Reshaping a nanobody against an SRPBCC family protein

The surface covered by this nanobody lies mostly on the β-strands of its target, an SRPBCC family protein from a Chloroflexota bacterium. Acidic and basic side chains stand there among leucines, valines and an isoleucine. Nothing here was measured: all structures and outcomes come from computational prediction.

Target sequence: MRIHALRPLVVDIAAPQALVFEMASATTGTLPGSPPHSAELLERDGDDLIVRYRTPAFVTELVLVERVRLYPPDRIEYEVLDGPLDHVQEFLFFEAVDPHHTRVRYEGVVGSGRALVGTLIARWIAVPAYDRFMRRQLAALKVAAEARAIRTRRFRRPDAA

Starting nanobody: QVQLVESGGGLVQAGGSLRLSCAASGIDFRFYSFAWYRQDPGKQRALVARIYRNGYAYYDDSVKGRFTISRDNAKNTVHLQMNSLKPEDTAVYYCNAKEFNDGQQYWGQGTQVTVSS

Predicted complex (target, then binder):
């Protein structure tokens, strides 16, 4: 199996860590400005989720089933259980820069255990597709979380963490 | 061409164990998730356990801790170890293979499991 790093992304969000995490961990709907997709919660065992994602892909629909592990408020781990690639693992890390600012970092890897063709698909199609999708997703999260943080700030207690 | 052949069903007393096997041929086993379903008379097939391509296993609440699903990619087989069997576990059990991306599904013929008091 050959492993290809996904492009790391960092987004600074003017919102509290817990709020950003809550919005990022939601399994329903799409945020305004996010790429088209749907998410369906299949199973839940506490903070261990199985989610089906459907994304339009040219003339068909790409379907992934992922294990999503939540570690509030610090990180989310994603592992593809079923998908076109043999191995996909992704991470979102949430760091409070201060009580009103969160740094979100995205990292991941994709792999193919199938012949040379699978390696070329991973490198030239999958890695750029993940990068484009995640850039838009994180930008949408930033806009939505900052808007919500402004509304929440007017009524929040000083020690809410 | 594609075949799923179940074996290991039968009659067993309550508290006993059975091991179901499903041999798959005609597919690239590594591209499929596998599941065991049960069917009661007059009802739709219900998921009992699923094992994903990477080996992660999901279980219905009624069988957690008693049943174990496993896959052997080298032998193209899926197993369901059924322990602490109850009369309520009596059903026809079906092996199911599902390709990623909600593609083709294949079903076995089913194997009867009967648990007597």
């Amino acid at each position: 199996m050959r492993i290809h790093a996904l492009r790391p992304l960092v987004v600074d969000i003017a919102a509290p860590q817990a709020l950003v995490f809550e919005m990022a961990s939601a399994t329903t709907g799409t945020l305004p400005g996010s790429p088209p997709h749907s998410a369906e919660l299949l199973e839940r065992d506490g903070d261990d989720l199985i989610v089906r994602y459907r994304t339009p892909a040219f003339v068909t629909e790409l379907v992934l089933v992922e294990r999503v592990r939540l570690y509030p408020p610090d990180r989310i781990e994603y592992e593809v259980l079923d998908g076109p690639l043999d191995h996909v693992q992704e991470f979102l890390f949430f760091e409070a820069v201060d009580p009103h600012h969160t740094r979100v970092r995205y990292e991941g890897v994709v792999g193919s255990g199938r012949a040379l063709v699978g390696t070329l698909i991973a490198r030239w199609i999958a890695v750029p597709a993940y990068d484009r999708f995640m850039r838009r997703q994180l930008a949408a999260l930033k806009v939505a979380a900052e808007a919500r943080a402004i509304r929440t700030r007017r009524f929040r207690r000083p020690d809410a963490a | 061409q594609v075949q799923l052949v179940e074996s290991g069903g039968g009659l067993v007393q309550a508290g006993g164990s059975l091991r179901l096997s499903c041999a798959a041929s005609g597919i690239d086993f590594r591209f499929y998730s596998f599941a065991w379903y049960r069917q009661d008379p007059g009802k739709q097939r219900a998921l009992v356990a699923r094992i994903y391509r990477n080996g992660y296993a999901y279980y219905d609440d009624s069988v957690k801790g008693r049943f174990t699903i496993s896959r052997d990619n080298a032998k193209n087989t899926v197993h369901l170890q059924m322990n602490s069997l109850k009369p309520e576990d009596t059903a026809v059990y079906y092996c199911n293979a599902k390709e990623f991306n909600d593609g083709q599904q294949y079903w076995g013929q089913g194997t009867q499991v009967t648990v007597s008091s």

Numbering is sequential along each chain, not by an antibody scheme, and every change is in the binder. Each mutant is compared with the reference, the best design so far.

The first mutant carries Asn101Lys and Gly103Asp in CDR3. The old residues have no known partners, because the starting design cannot be placed reliably. Incorporating the pair is predicted to boost affinity. Lys101 forms a backbone hydrogen bond to target Arg54, and Asp103 a salt bridge to target Arg52, a charge pairing that may help anchor the loop. Both changes are kept.

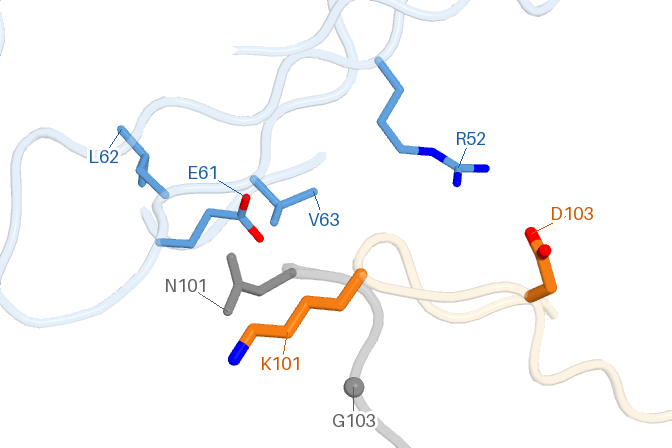
Asn101Lys and Gly103Asp near target Arg52 and Val63, with old side chains gray, new ones orange and target residues blue. Here and below, any dashes link polar atoms that lie close in one sampled model; the description keeps to bonds found in a majority of the models.

In CDR2, Asn54Ser, Tyr56Phe and Tyr58Arg come together. Asn54 hydrogen-bonds to target Glu79 and touches Leu81, Tyr56 lies against target Ile50, Arg67 and Leu81, and Tyr58 against target Glu43 and Ile50. With these changes, predicted affinity increases. Ser54 makes a backbone-to-backbone hydrogen bond with target Leu81, Phe56 retains target Arg67 and Leu81, and Arg58 forms salt bridges to target Glu43 and Asp45. A cation plausibly suits this acidic patch, though the credit cannot be divided. All three are kept.

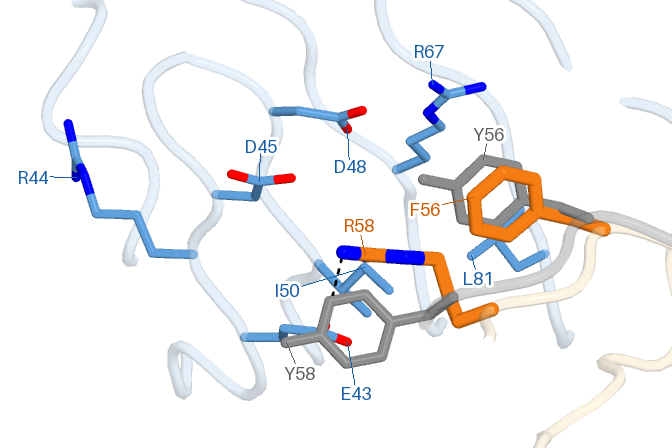
Tyr56Phe and Tyr58Arg near target Glu43, Asp45, Ile50, Arg67 and Leu81.

Tyr52Lys and Ser54Gly replace a ring resting on target Ile50, Val65, Leu81 and Asp82, and the serine beside Leu81. The modelled association deteriorates sharply, leaving no reliable pose. Lysine may cover the nonpolar patch poorly, and glycine may loosen the loop. The reference stays.

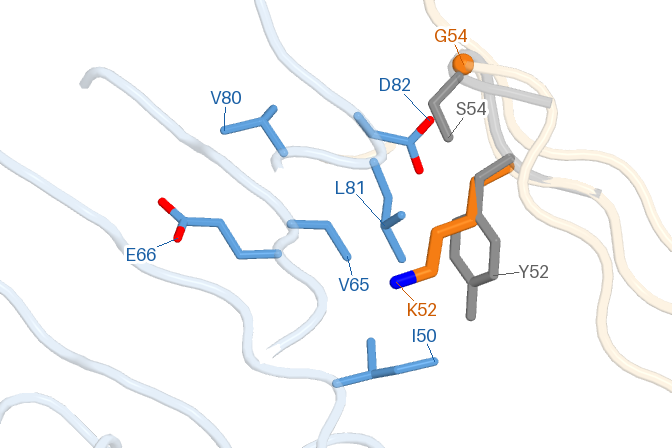
Tyr52Lys and Ser54Gly laid onto the reference pose, near target Ile50, Val65 and Leu81.

Asp28Ser alters a CDR1 residue with no lasting contact, while Phe100Tyr alters a CDR3 ring lying on target Val63, Asp82 and Gly83. The binder bearing both is predicted to outperform the reference. Ser28 finds no partner and Tyr100 has the same neighbors, so the contacts do not explain the gain. This becomes the reference.

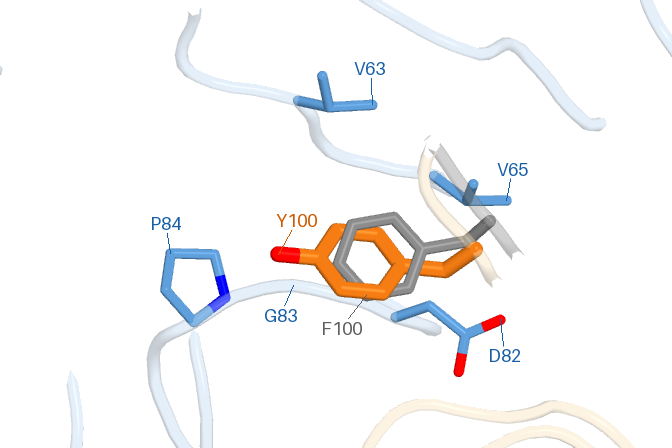
Phe100Tyr near target Val63, Asp82 and Gly83.

Tyr52Arg, Ser54Asn and Tyr100Phe alter the two residues flanking target Leu81 and the ring over target Val63. After these changes, the binder shows a large loss in predicted affinity. Its Arg52 gains salt bridges to target Glu43 and Asp82 but leaves Ile50 and Val65. Asn54 lacks the backbone bond, and Phe100 leaves target Val63. New charge pairs apparently cannot repay those losses, and the mutant is dropped.

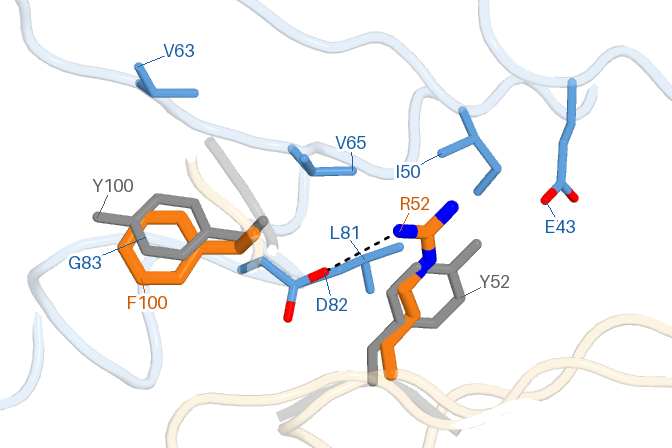
Tyr52Arg and Tyr100Phe near target Glu43, Val63, Leu81 and Asp82.

Tyr52His and Ser54Ala put smaller side chains at the same two positions by target Leu81. If the binder takes them on, its engagement is expected to be severely impaired. Ala54 preserves the backbone bond, while His52 hydrogen-bonds to target Asp82 but misses Ile50 and Val65. Reduced nonpolar contact is a possible cause. Neither is kept.

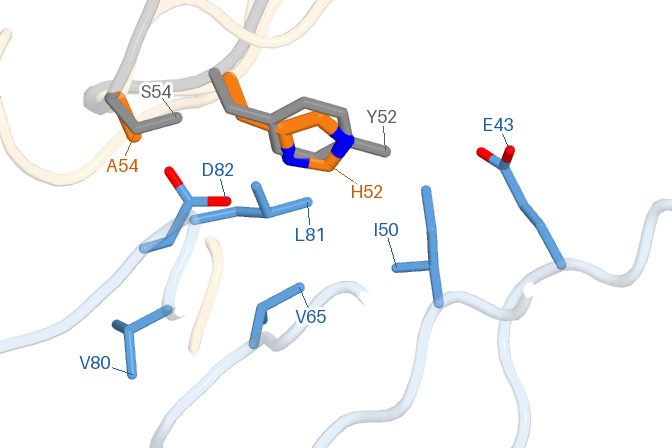
Tyr52His and Ser54Ala near target Ile50, Val65, Leu81 and Asp82.

Tyr52Phe and Ser54Phe, again beside target Leu81, accompany Tyr100Asp at the ring over target Val63 and Asp82. Incorporating them greatly reduces predicted affinity, and no dependable pose emerges. Phe54 may crowd the backbone pairing, and Asp100 may repel target Asp82. The reference is unchanged.

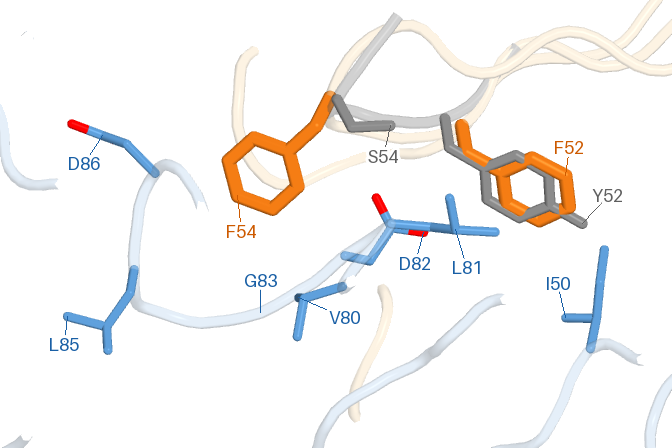
Tyr52Phe and Ser54Phe laid onto the reference pose, near target Leu81, Asp82 and Gly83.

Lys101Ser and Asp102Thr act on CDR3, where Lys101 contacts target Arg54 and Val63, and Asp102 only grazes target Arg52 and Arg54. In this event, computed affinity stays about level. Ser101 retains both contacts, suggesting that they need no long side chain, and Thr102 has no steady partner. The pair is not adopted.

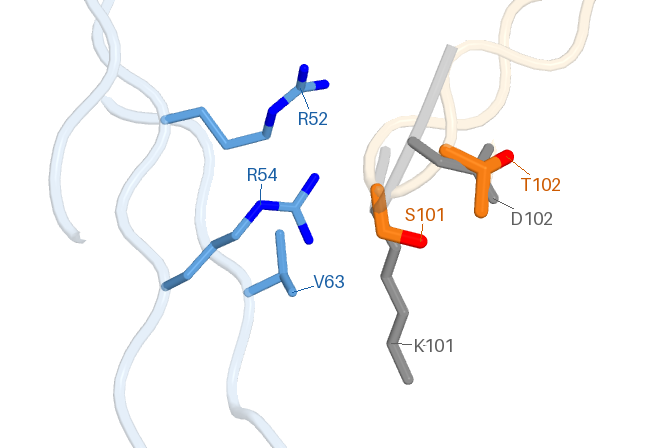
Lys101Ser and Asp102Thr near target Arg52, Arg54 and Val63.

Phe29Ile and Ser33Ala alter CDR1, where Phe29 has no steady contact and Ser33 brushes target Asp82, while Tyr100Phe revisits the ring over target Val63. With all three, the modelled association seems to hold. Neither new CDR1 residue engages the target. Phe100 shifts onto target Leu42, Arg52 and Val65, perhaps trading one adequate seat for another. The reference stays.

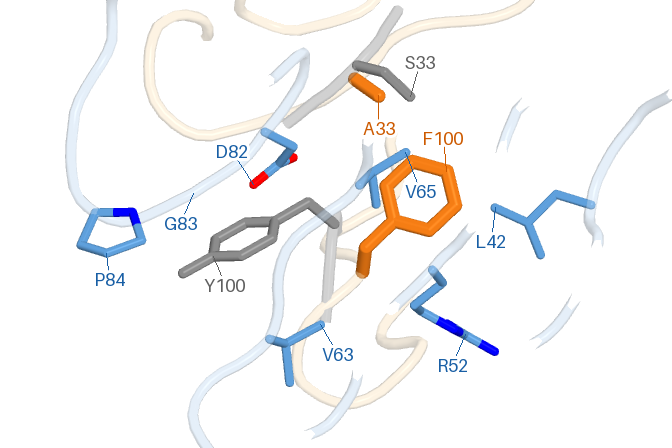
Tyr100Phe and Ser33Ala near target Leu42, Arg52, Val65 and Asp82.

Phe34Leu changes a CDR1 residue without target contact, and Lys98Phe a CDR3 lysine close to the like charge of target Arg52. The binder bearing them is predicted to outperform the reference. Neither new residue touches the target steadily, but binder Arg50 and Arg53 gain salt bridges to target Glu43 and Asp82, respectively, and Tyr100 reaches target Leu42. Relief of repulsion may let the interface resettle, although Leu34 could also contribute. Both are kept.

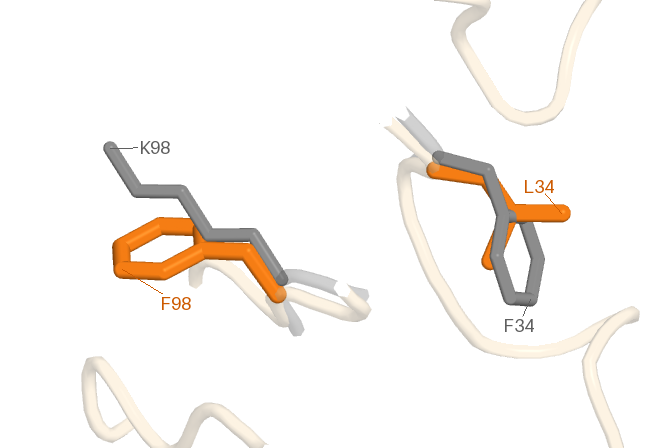
Lys98Phe and Phe34Leu, with no target residue close enough to draw.

Arg50Lys, Ser54Asp and Tyr100Asp alter the bridge to target Glu43, the serine at target Leu81, and a ring now lying on target Leu42, Arg52 and Val65. After these changes, predicted affinity falls steeply and the binder cannot be placed with confidence. Two new carboxylates near target Asp82, and the missing ring, are plausible causes. All are discarded.

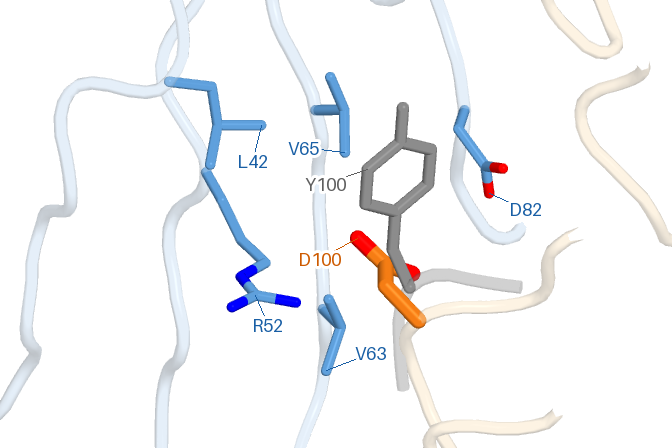
Tyr100Asp laid onto the reference pose, near target Leu42, Arg52 and Val65.

Tyr52Phe, Arg53His and Ser54Tyr span CDR2. Tyr52 now hydrogen-bonds to target Glu43, Arg53 pairs with target Asp82, and Ser54 with target Leu81. If the binder takes these on, its engagement is expected to be badly impaired. No trustworthy pose remains, possibly because a hydroxyl and a charge vanish while position 54 gains bulk. The reference stands.

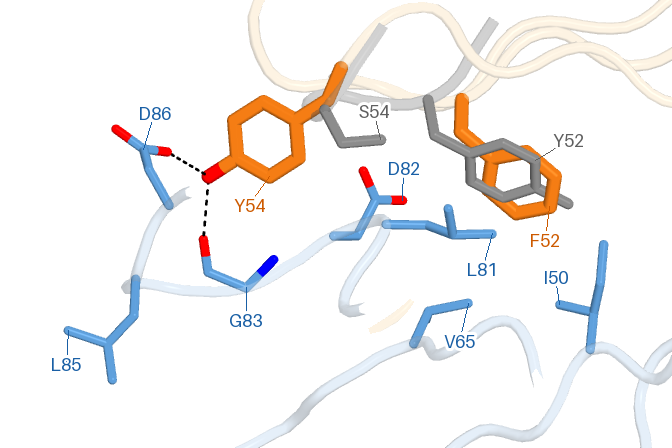
Ser54Tyr and Tyr52Phe near target Ile50, Leu81 and Asp82.

Phe56Tyr, Tyr100Pro and Lys101Ser affect the ring on target Arg67 and Leu81, the ring on target Leu42, and a lysine now also bonded to target Thr60. Incorporating them is predicted to reduce affinity greatly. Tyr56 keeps its neighbors, but Pro100 loses target Leu42 and Arg52, and Ser101 loses target Thr60. Proline, lacking both an aromatic ring and an amide hydrogen, is a likely culprit. None is kept.

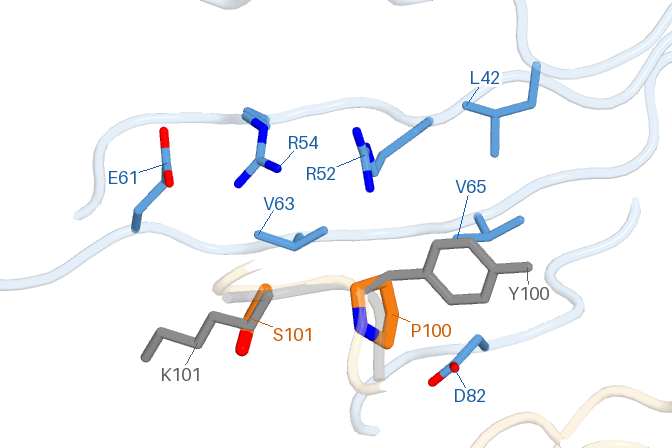
Tyr100Pro and Lys101Ser near target Leu42, Arg52, Arg54 and Val63.

Arg58Tyr and Tyr100Thr replace the partner of target Glu43 and Asp45 and the ring on target Leu42. In this event, computed affinity decreases sharply. Tyr58 touches target Glu43 and Ile50 without salt bridges. Thr100 preserves the backbone bonds to target Arg52 and Arg54 but no longer packs against Leu42 or Arg52, suggesting that those bonds cannot offset the lost charge and bulk. The reference remains.

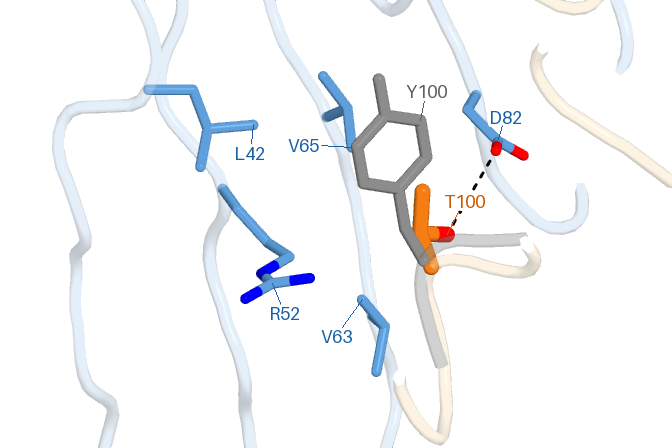
Tyr100Thr near target Leu42, Arg52, Val65 and Asp82.

Ser54Asp, Phe56Lys and Tyr100Gln alter two residues on target Leu81 and the ring on target Val65. With them, the modelled association deteriorates severely, and no pose is convincing. Polar side chains probably cover these nonpolar spots poorly, and Lys56 could repel target Arg67. The mutant is dropped.

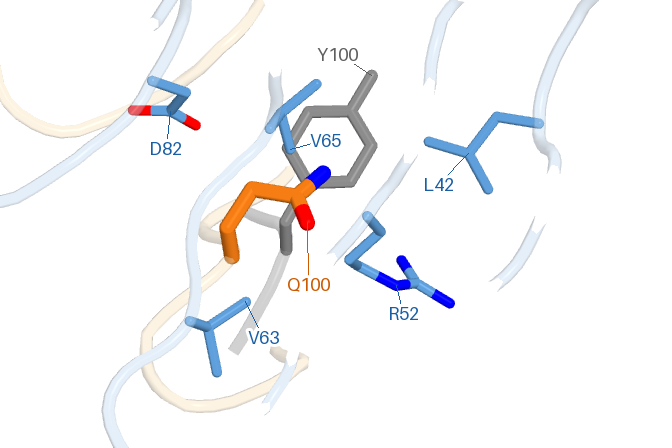
Tyr100Gln laid onto the reference pose, near target Leu42, Arg52 and Val65.

Tyr52Leu, Ser54Gly and Asp103Thr change residues bonded to target Glu43, Leu81 and Arg52, respectively. The binder bearing them is predicted to fall far short of the reference, with no reliable placement. Removing polar anchors from two loops at once may be responsible. None is carried forward.

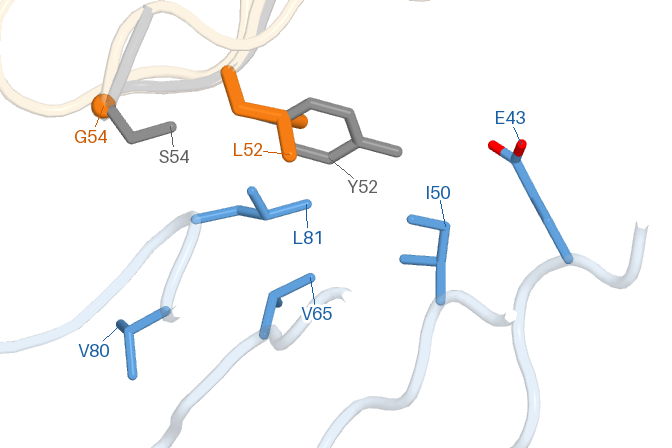
Tyr52Leu and Ser54Gly laid onto the reference pose, near target Glu43, Ile50 and Leu81.

Phe56Tyr and Lys101Ser return as a pair, at the ring on target Arg67 and the lysine contacting target Arg54, Thr60 and Val63. After them, the binder shows a loss in predicted affinity. Tyr56 adds a hydrogen bond to target Arg67, but Ser101 loses target Thr60, and both it and Tyr100 lose their backbone bonds to target Arg54. Since Ser101 is tolerated in an earlier mutant, its cost may depend on context, or Tyr56 may be responsible. The reference stays.

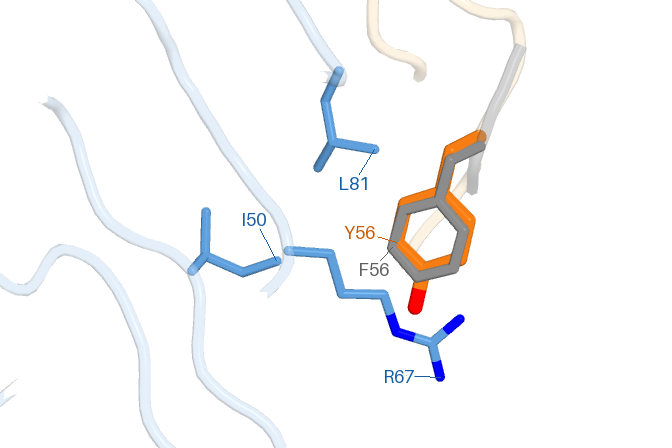
Phe56Tyr near target Ile50, Arg67 and Leu81.

The best design thus combines Asp28Ser, Phe34Leu, Asn54Ser, Tyr56Phe, Tyr58Arg, Lys98Phe, Phe100Tyr, Asn101Lys and Gly103Asp. It is predicted to bind far better than the start, with moderate confidence in its interface.

Final nanobody: QVQLVESGGGLVQAGGSLRLSCAASGISFRFYSLAWYRQDPGKQRALVARIYRSGFARYDDSVKGRFTISRDNAKNTVHLQMNSLKPEDTAVYYCNAFEYKDDQQYWGQGTQVTVSS

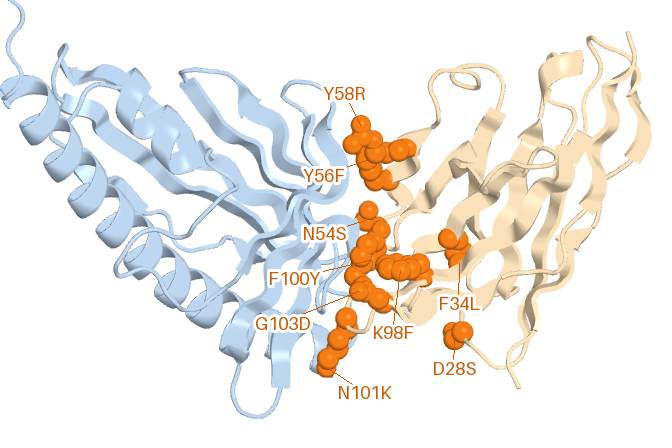
The final complex, with the target pale blue, the binder pale orange and the side chains that differ from the start as orange spheres.

The predictions favor a binder that matches charges around nonpolar packing. In CDR2, arginines at 50, 53 and 58 meet target Glu43, Asp45 and Asp82, while Tyr52, a small Ser54 and Phe56 surround target Leu81. In CDR3, an aromatic residue at 100 covers target Leu42, Arg52 and Val65, the backbone at 100 and 101 bonds to target Arg54, Lys101 reaches target Thr60, and an acid at 103 pairs with target Arg52. The predictions disfavor a positive charge at binder position 98, nonaromatic residues at 100, and joint replacement of Tyr52 and Ser54. Because the changes always come in groups, each preference for a single position remains an inference.